Designing a minibinder against Streptococcus PerR

The surface this binder covered on PerR, a FUR-family peroxide stress regulator from Streptococcus, was made of a loop, the start of the helix after it, and one face of a second helix. It was largely polar and charged, with a few hydrophobic side chains mixed in. Every structure and effect on binding described here was a computed estimate, and none was measured.

Target sequence: MEKDRMALEAYETVLEHLRSKHIRITETRKAIIRYMIATKSHPSAEMIYEDLLPDFPSMSLATVYNNLKVLVDEGFVTELKLCNYSTTYYDFLGHHEVHIACEKCGKITDFLDGDLRDMYQEASQQTGYKVTRSQVMLYGLCPDCQAKERG

Starting binder, 78 residues: GLTLYQRYVALADEYEDEFEAYPTDELDSYLYAADSSGSDDDLRAAADLLEDFARRVDDEELAEALRELAEEFRARIN

The predicted pose of the binder on its target:
């Protein structure tokens, strides 16, 4: 329905862009793009690898990392690096500038951002920088982990 | 001019049948990474994979082009 049509349009947009940049469209690259568009989580490369391995049994973890690098370089995926964690997580499109990480389980949730525009303006006025983007990571305790602490 | 990765893509476009006959997903990903990062490990891996592919192709012109490209990746190693 509408979500499926939007996902197809996003997929085709990524492919058209990669072709325009003379980047090959391999089968594993297509699979990783579809995965990133469809996922409701913020996966690590290892999570993507484990989920795709049944369909691509000869695929290496390095191939997953390198494909994510293509998508990051071309602006379709954002790296989410948590404080005090070495694991990198990935987010498709980057429309959500604010994410919330659970300090206990590491779950990352999106938060709609309506307020960052004032911060961009103040930062530009105070520093003289032209602010072009941001990434904000909030930290807390997710509802599931709150329940476990009470129990 | 073309980057080393773009020269590889041009070969893939010219020799579609030969590239479809072999699994090139890993090769492609390493060539992209080596061309963009320039790390010695990535450059070496890219060159090794190009040489391995060159040994497997029957077309002599393609094999020579792959070996030449591998040499150019190796030449960027510090």
């Amino acid at each position: 329905m509408e979500k499926d049509r939007m996902a197809l349009e996003a997929y085709e947009t990524v492919l058209e862009h990669l072709r325009s940049k003379h980047i090959r469209i391999t089968e594993t690259r297509k699979a990783i793009i579809r995965y990133m568009i469809a996922t409701k989580s913020h996966p690590s490369a290892e999570m993507i690898y484990e989920d795709l391995l049944p369909d691509f049994p000869s695929m290496s973890l390095a191939t997953v990392y390198n494909n994510l690098k293509v998508l990051v370089d071309e602006g379709f995926v954002t790296e989410l690096k948590l404080c005090n964690y070495s694991t990198t997580y990935y987010d498709f499109l980057g429309h959500h500038e604010v994410h919330i990480a659970c300090e206990k389980c590491g779950k990352i949730t999106d938060f709609l951002d309506g307020d960052l525009r004032d911060m961009y303006q103040e930062a530009s006025q105070q520093t003289g920088y032209k602010v072009t983007r941001s990434q904000v990571m909030l930290y807390g305790l997710c509802p599931d982990c709150q329940a476990k602490e009470r129990g | 001019g073309l980057t080393l990765y773009q020269r590889y893509v041009a070969l893939a476009d010219e020799y579609e049948d030969e590239f479809e006959a072999y699994p090139t997903d890993e090769l492609d990903s390493y060539l992209y990474a080596a061309d963009s990062s320039g790390s010695d490990d990535d450059l070496r891996a890219a060159a090794d994979l190009l040489e391995d592919f060159a040994r497997r192709v029957d077309d002599e012109e393609l094999a020579e082009a792959l070996r030449e490209l591998a040499e150019e990746f190796r030449a960027r190693i510090n």

In the starting model, the binder's helix 1 lay against the target's loop at I23 and R24. Its helix 3 stretched from target T26, T28 and R29 across to the helical face bearing A62, N66, V70 and D73. In each round, a script changed one or two residues of the current lead, the best design so far, and the variant was compared with that lead. Changes always refer to binder residues.

Round 1. Y30Q replaced a helix 3 tyrosine that rested against target A62. Put simply, the change was predicted to make the binder stick less tightly. The model could not place the variant with confidence, so there were no new contacts to read. An alanine offers only a methyl group, and flexible, polar glutamine probably covered it less well than a broad ring.

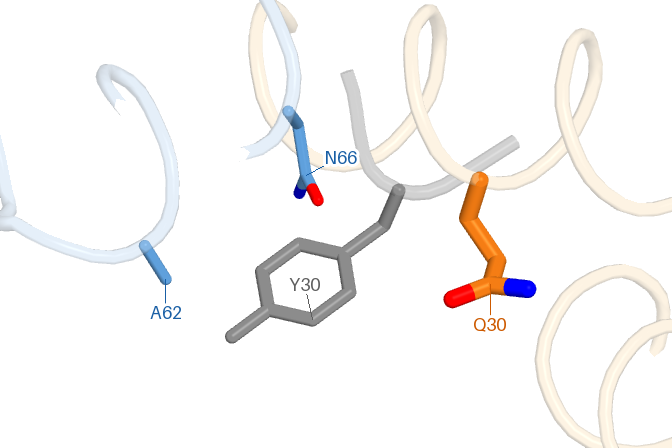
Y30Q beside target A62 and N66, with the old side chain in gray, the new one in orange and target residues in blue. The close-ups each come from a single predicted structure, whose polar contacts are dashed; the text follows the consensus of the predictions, so the two can differ.

Round 2. V9E/Y30S changed a helix 1 valine that grazed target H22 and R24, along with the tyrosine on target A62. The pair appeared to impair predicted binding severely, and no reliable pose emerged. Losing the ring at position 30 was a plausible cause, as in round 1, but the new charge at position 9 could also have contributed.

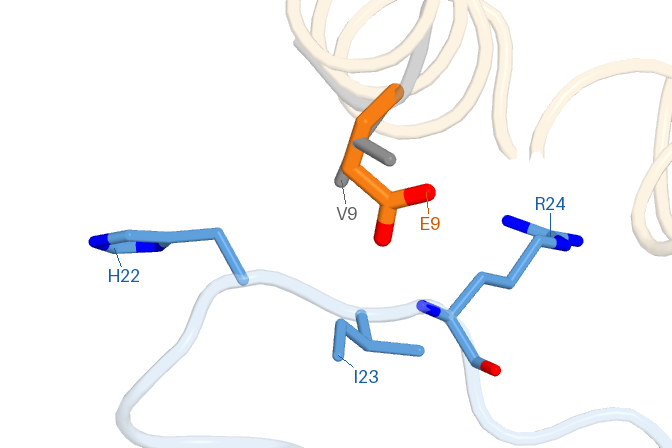
V9E with target H22, I23 and R24.

Round 3. Y30W put tryptophan in place of the tyrosine on target A62. Given this change, the model expected improved binding, and the variant became the current lead. W30 kept the contact with A62, and binder A33 now settled against target N66. The larger ring system may have covered this patch more fully and helped seat helix 3.

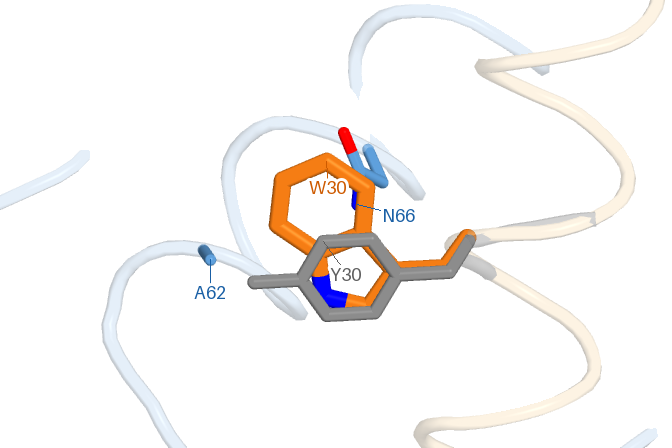
Y30W with target A62 and N66.

Round 4. A34G removed the methyl group from a helix 3 alanine that had no lasting contact with the target. In the prediction, the complex held together much as before, and the lead stayed. G34 made no contact either. Glycine tends to destabilize helices, but any such cost did not show here.

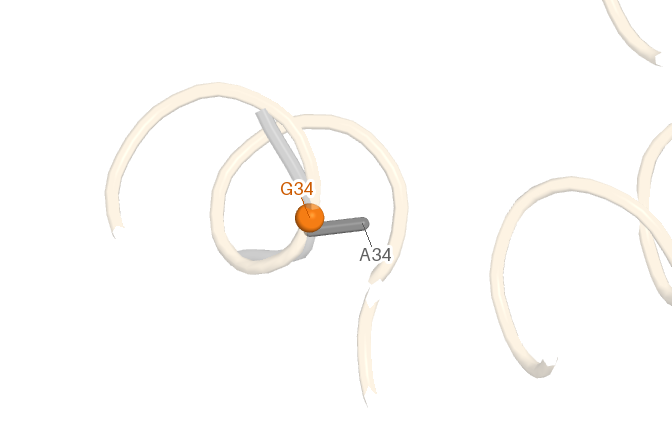
A34G, with no target residue near enough to draw.

Round 5. A33D/S39G changed the alanine against target N66 and a loop serine that lay clear of the target. For this variant, binding was expected to drop far below the lead's, and its placement was uncertain. A carboxylate may have been hard to accommodate where a methyl group had fitted, though the glycine could also have loosened the binder's loop.

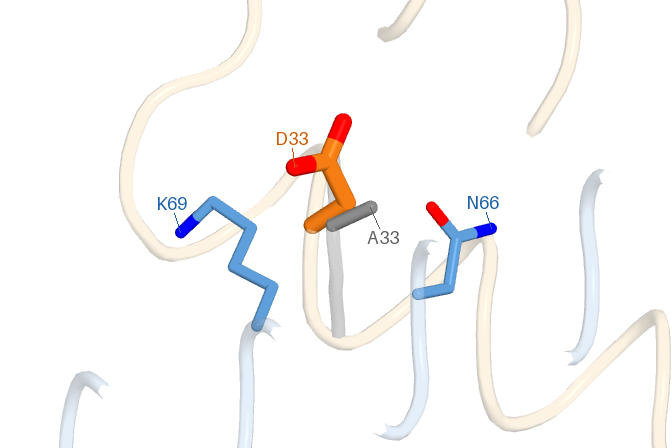
A33D with target N66 and K69.

Round 6. Y5Q replaced a helix 1 tyrosine that leaned on target I23 and hydrogen-bonded to the backbone of target R24. With glutamine there, predicted affinity fell sharply, and no dependable pose was found. Tyrosine combines a ring that suits isoleucine with a hydroxyl held at a fixed reach. Glutamine can form hydrogen bonds too, but presumably could not do both jobs.

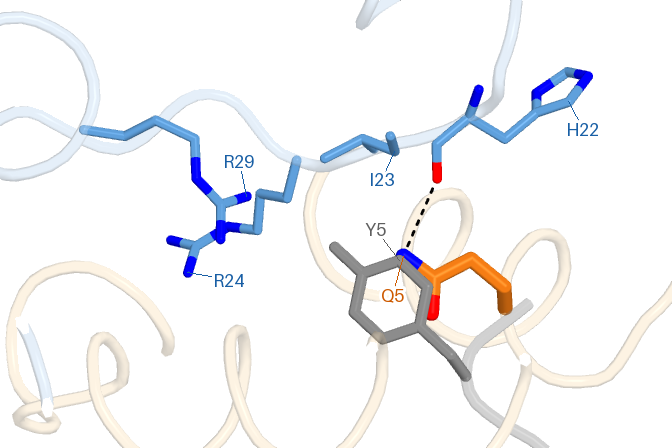
Y5Q with target H22, I23, R24 and R29.

Round 7. N78Q lengthened the binder's last residue, which had no steady hold on the target. In short, the binder was predicted to stick about as well as before, and the change was not kept. Q78 also stayed off the target. Binder D25 picked up a hydrogen bond to target T26, with no clear benefit.

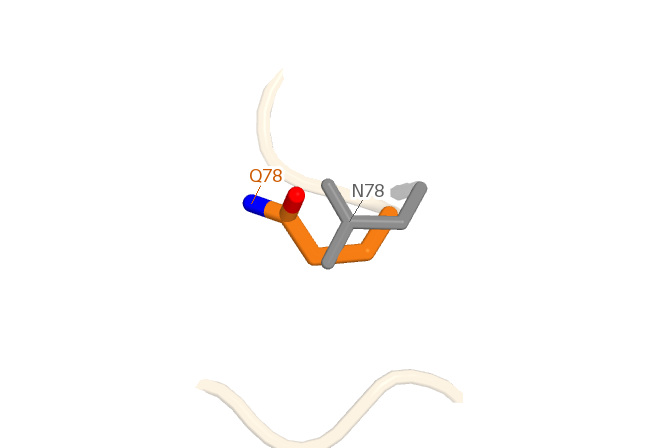
N78Q, with no target residue within drawing range.

Round 8. A33L put a larger hydrophobic side chain in place of the alanine on target N66. This appeared to impair binding in the model. L33 reached target N66, K69 and V70, and binder D28 gained a salt bridge to target R24. However, binder W30 shifted from target A62 to N66, and binder D25 traded a hydrogen bond with the backbone of target T28 for one with T26. Leucine's bulk may have pushed its neighbors out of their better positions.

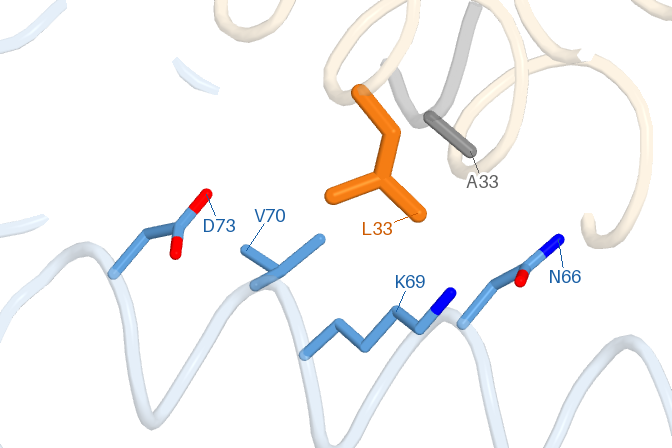
A33L with target N66, K69, V70 and D73.

Round 9. V9T/D25T changed the valine near target H22 and R24, and a helix 3 aspartate that nestled against target T26 and T28. That aspartate hydrogen-bonded to T28 and to the backbone of target E27 and T28. Given the pair, the model expected greatly diminished binding and offered no trustworthy pose. Carboxylates suit the exposed backbone NH groups at the start of a helix, and threonine probably could not cap the target's helix that way. The share due to V9T was unknown.

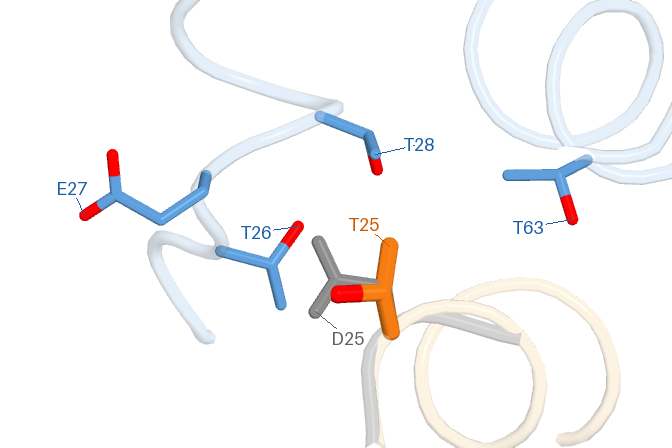
D25T laid onto the earlier design's pose, with target T26, E27, T28 and T63.

Round 10. A33V/D42S changed the alanine on target N66 and a helix 4 aspartate away from the interface. Owing to the pair, the modelled complex strengthened, and this became the current lead. V33 touched target N66 and K69, while S42 made no steady contact. Binder W30 added target N66 while keeping A62, binder S29 hydrogen-bonded to N66, and binder D28 formed a salt bridge with target R24. Valine may have filled the space without leucine's crowding, although neither change was tested alone.

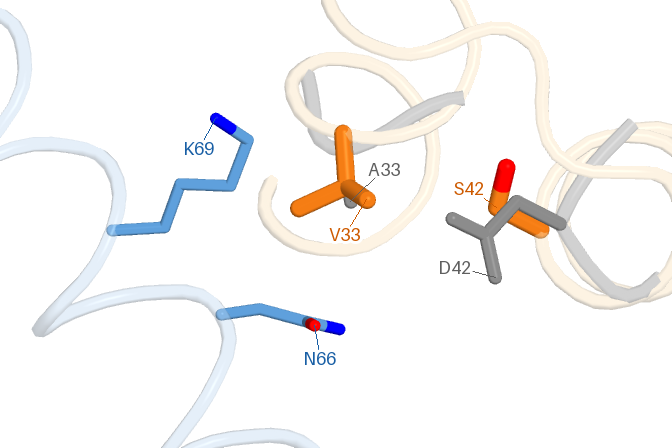
A33V/D42S with target N66 and K69.

Round 11. W30F/Y32F changed two aromatics on helix 3. W30 covered target A62 and N66, while Y32 lay against target I23, V70 and D73 and hydrogen-bonded to D73 and E74. Binding was expected to fall well short of the lead's. F30 kept only A62, and F32 kept only I23 and V70. Although binder D25 gained a contact with target T26, the smaller ring at 30 and the missing hydroxyl at 32 both plausibly hurt, in unknown proportions.

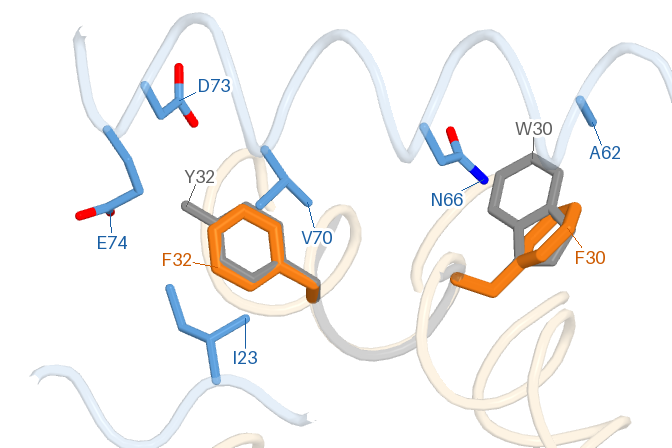
W30F/Y32F with target I23, A62, N66, V70, D73 and E74.

Round 12. Y8F/N78Q removed the hydroxyl from a helix 1 tyrosine that touched and hydrogen-bonded to target R24, and again lengthened the free final residue. With both changes, predicted affinity rose, and the variant took over as the current lead. F8 only brushed R24 and Q78 stayed clear, but binder D25 now pressed against target T26 and binder E26 hydrogen-bonded to target S60. N78Q alone had been neutral in an earlier lead, which pointed to Y8F. Releasing the hydrogen bond may have let the binder settle differently.

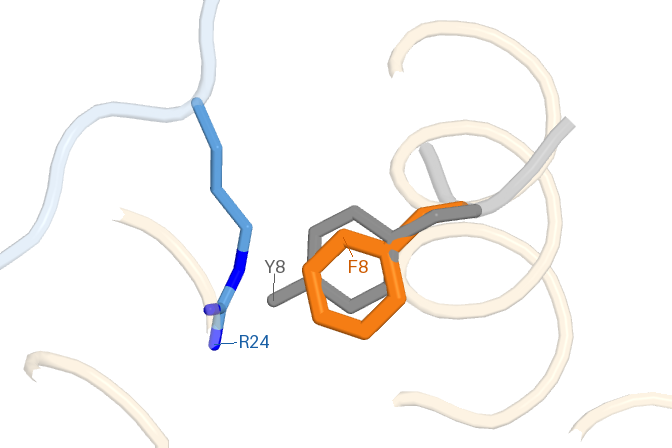
Y8F with target R24.

Round 13. Q6E/D28N changed a helix 1 glutamine at the fringe of target K21 and H22, and a helix 3 aspartate that touched target R24 and T26 and formed salt bridges with R24 and R29. Simply put, the binder was predicted to stick far less tightly, and it had no well-defined pose. Asparagine has aspartate's shape without its charge, so losing both salt bridges was the likeliest explanation, though Q6E could not be ruled out.

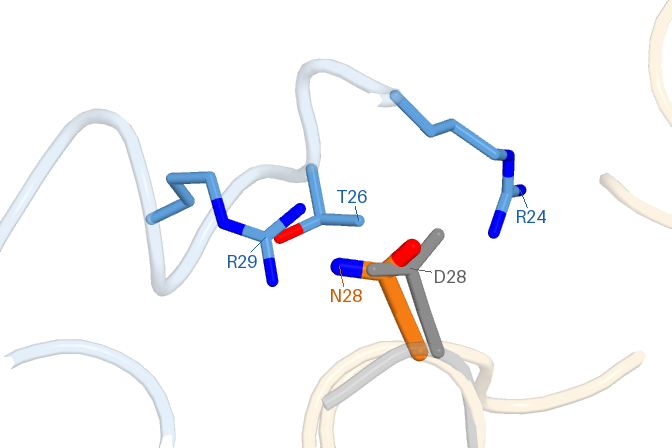
D28N laid onto the earlier design's pose, with target R24, T26 and R29.

Round 14. S37T/D48A changed a helix 3 serine that just reached target K69 and a helix 4 aspartate with no target partner. The pair appeared to have little effect on computed binding, and the lead stayed. T37 sat more firmly against K69, A48 stayed off the target, and binder Y32 lost its hydrogen bond to target E74. These differences were either minor or offset one another.

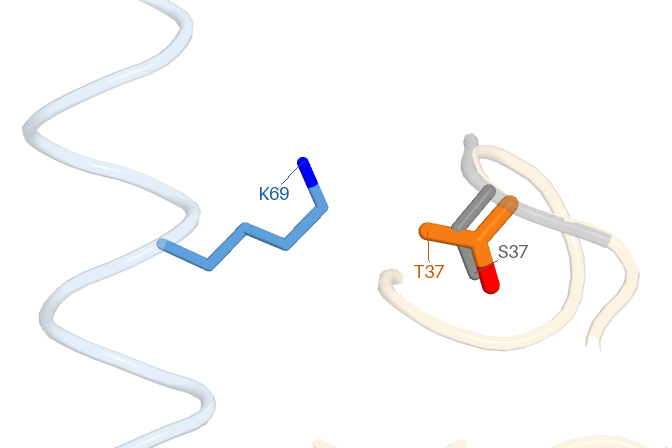
S37T with target K69.

Round 15. F8L replaced the phenylalanine that skimmed target R24. Given leucine there, the model expected diminished binding. L8 had no steady target contact, and two hydrogen bonds disappeared: binder D25 to the backbone of target E27, and binder E26 to target S60. Together with round 12, this suggested that a ring at position 8 helped position the binder even when it made little direct contact.

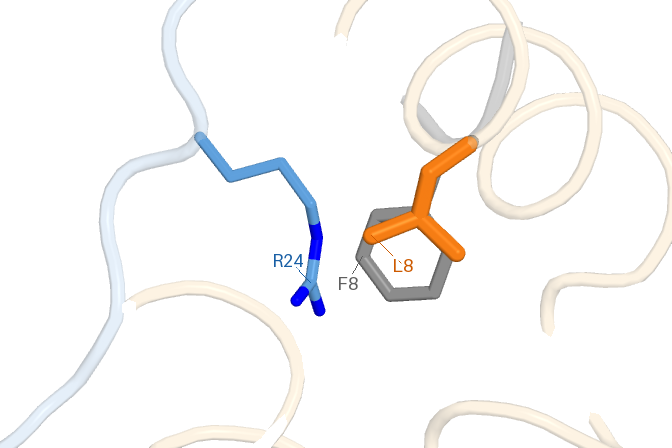
F8L with target R24.

Round 16. A34G/D58E changed the helix 3 alanine and a loop aspartate, neither of which engaged the target. The modelled complex stayed about as strong as before, and neither change was carried forward. Both new residues remained off the interface. Binder Y32 again lost its hydrogen bond to target E74, suggesting that this bond mattered little.

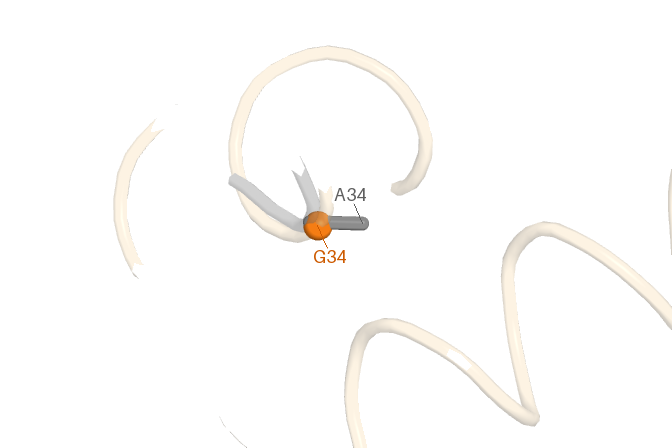
A34G, with no target residue close enough to show.

Round 17. V9A/D25E shortened the valine beside target H22 and R24, and lengthened the aspartate bound at target T26, E27 and T28. Binding was expected to decrease relative to the lead, which stayed in place. E25 preserved the aspartate's contacts, and binder A9 and F8 both settled against target R24, but binder Y32 lost its hydrogen bond to target D73. That loss may have mattered, although the contacts did not reveal which change caused it.

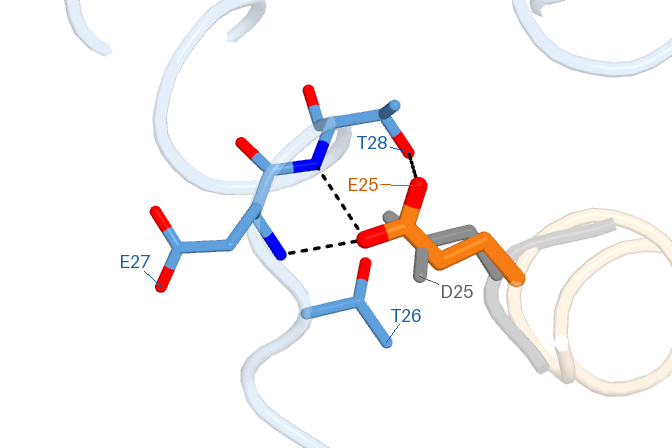
D25E with target T26, E27 and T28.

The best design overall came from round 12 and carried Y8F/Y30W/A33V/D42S/N78Q. Its interface was modelled with confidence, and it was predicted to bind far better than the starting design.

Final binder: GLTLYQRFVALADEYEDEFEAYPTDELDSWLYVADSSGSDDSLRAAADLLEDFARRVDDEELAEALRELAEEFRARIQ

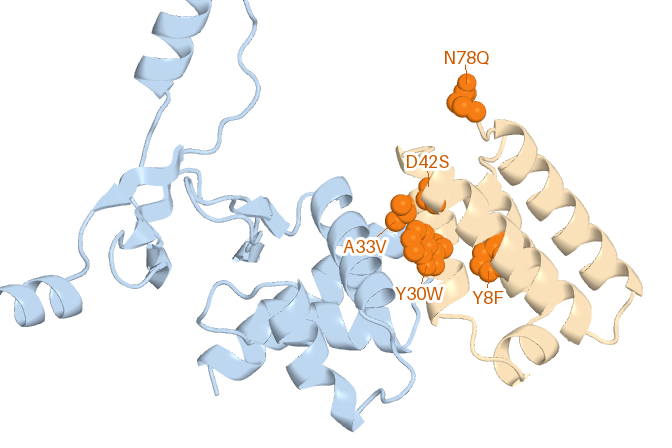
The final complex, with the target in pale blue, the binder in pale orange and side chains that differ from the start as orange spheres.

Along the target's loop, the predictions favored tyrosine at binder position 5, lying on target I23 and bonding to the backbone of R24, and phenylalanine over leucine or probably tyrosine at position 8. Binder A12 and T24 also contacted target R24 but were never varied. Next door, the predictions favored two carboxylates: binder D25 capping the target helix at E27 and T28, and binder D28 pairing with target R24 and R29. That evidence came only from paired changes.

On the target's helical face, the predictions favored a large aromatic at binder position 30, with tryptophan over target A62 and N66 the best tried. They also favored a compact hydrophobic residue such as valine at 33, and tyrosine at 32, with its ring on target I23 and V70 and its hydroxyl reaching D73. Binder E26 and S29 added hydrogen bonds to target S60 and N66. Changes at binder positions 34, 37, 48, 58 and 78 showed little effect. The predictions argued against glutamine at 5 or 30 and leucine at 33 and, more tentatively, against aspartate at 33, losing either carboxylate, or stripping the hydroxyl from Y32.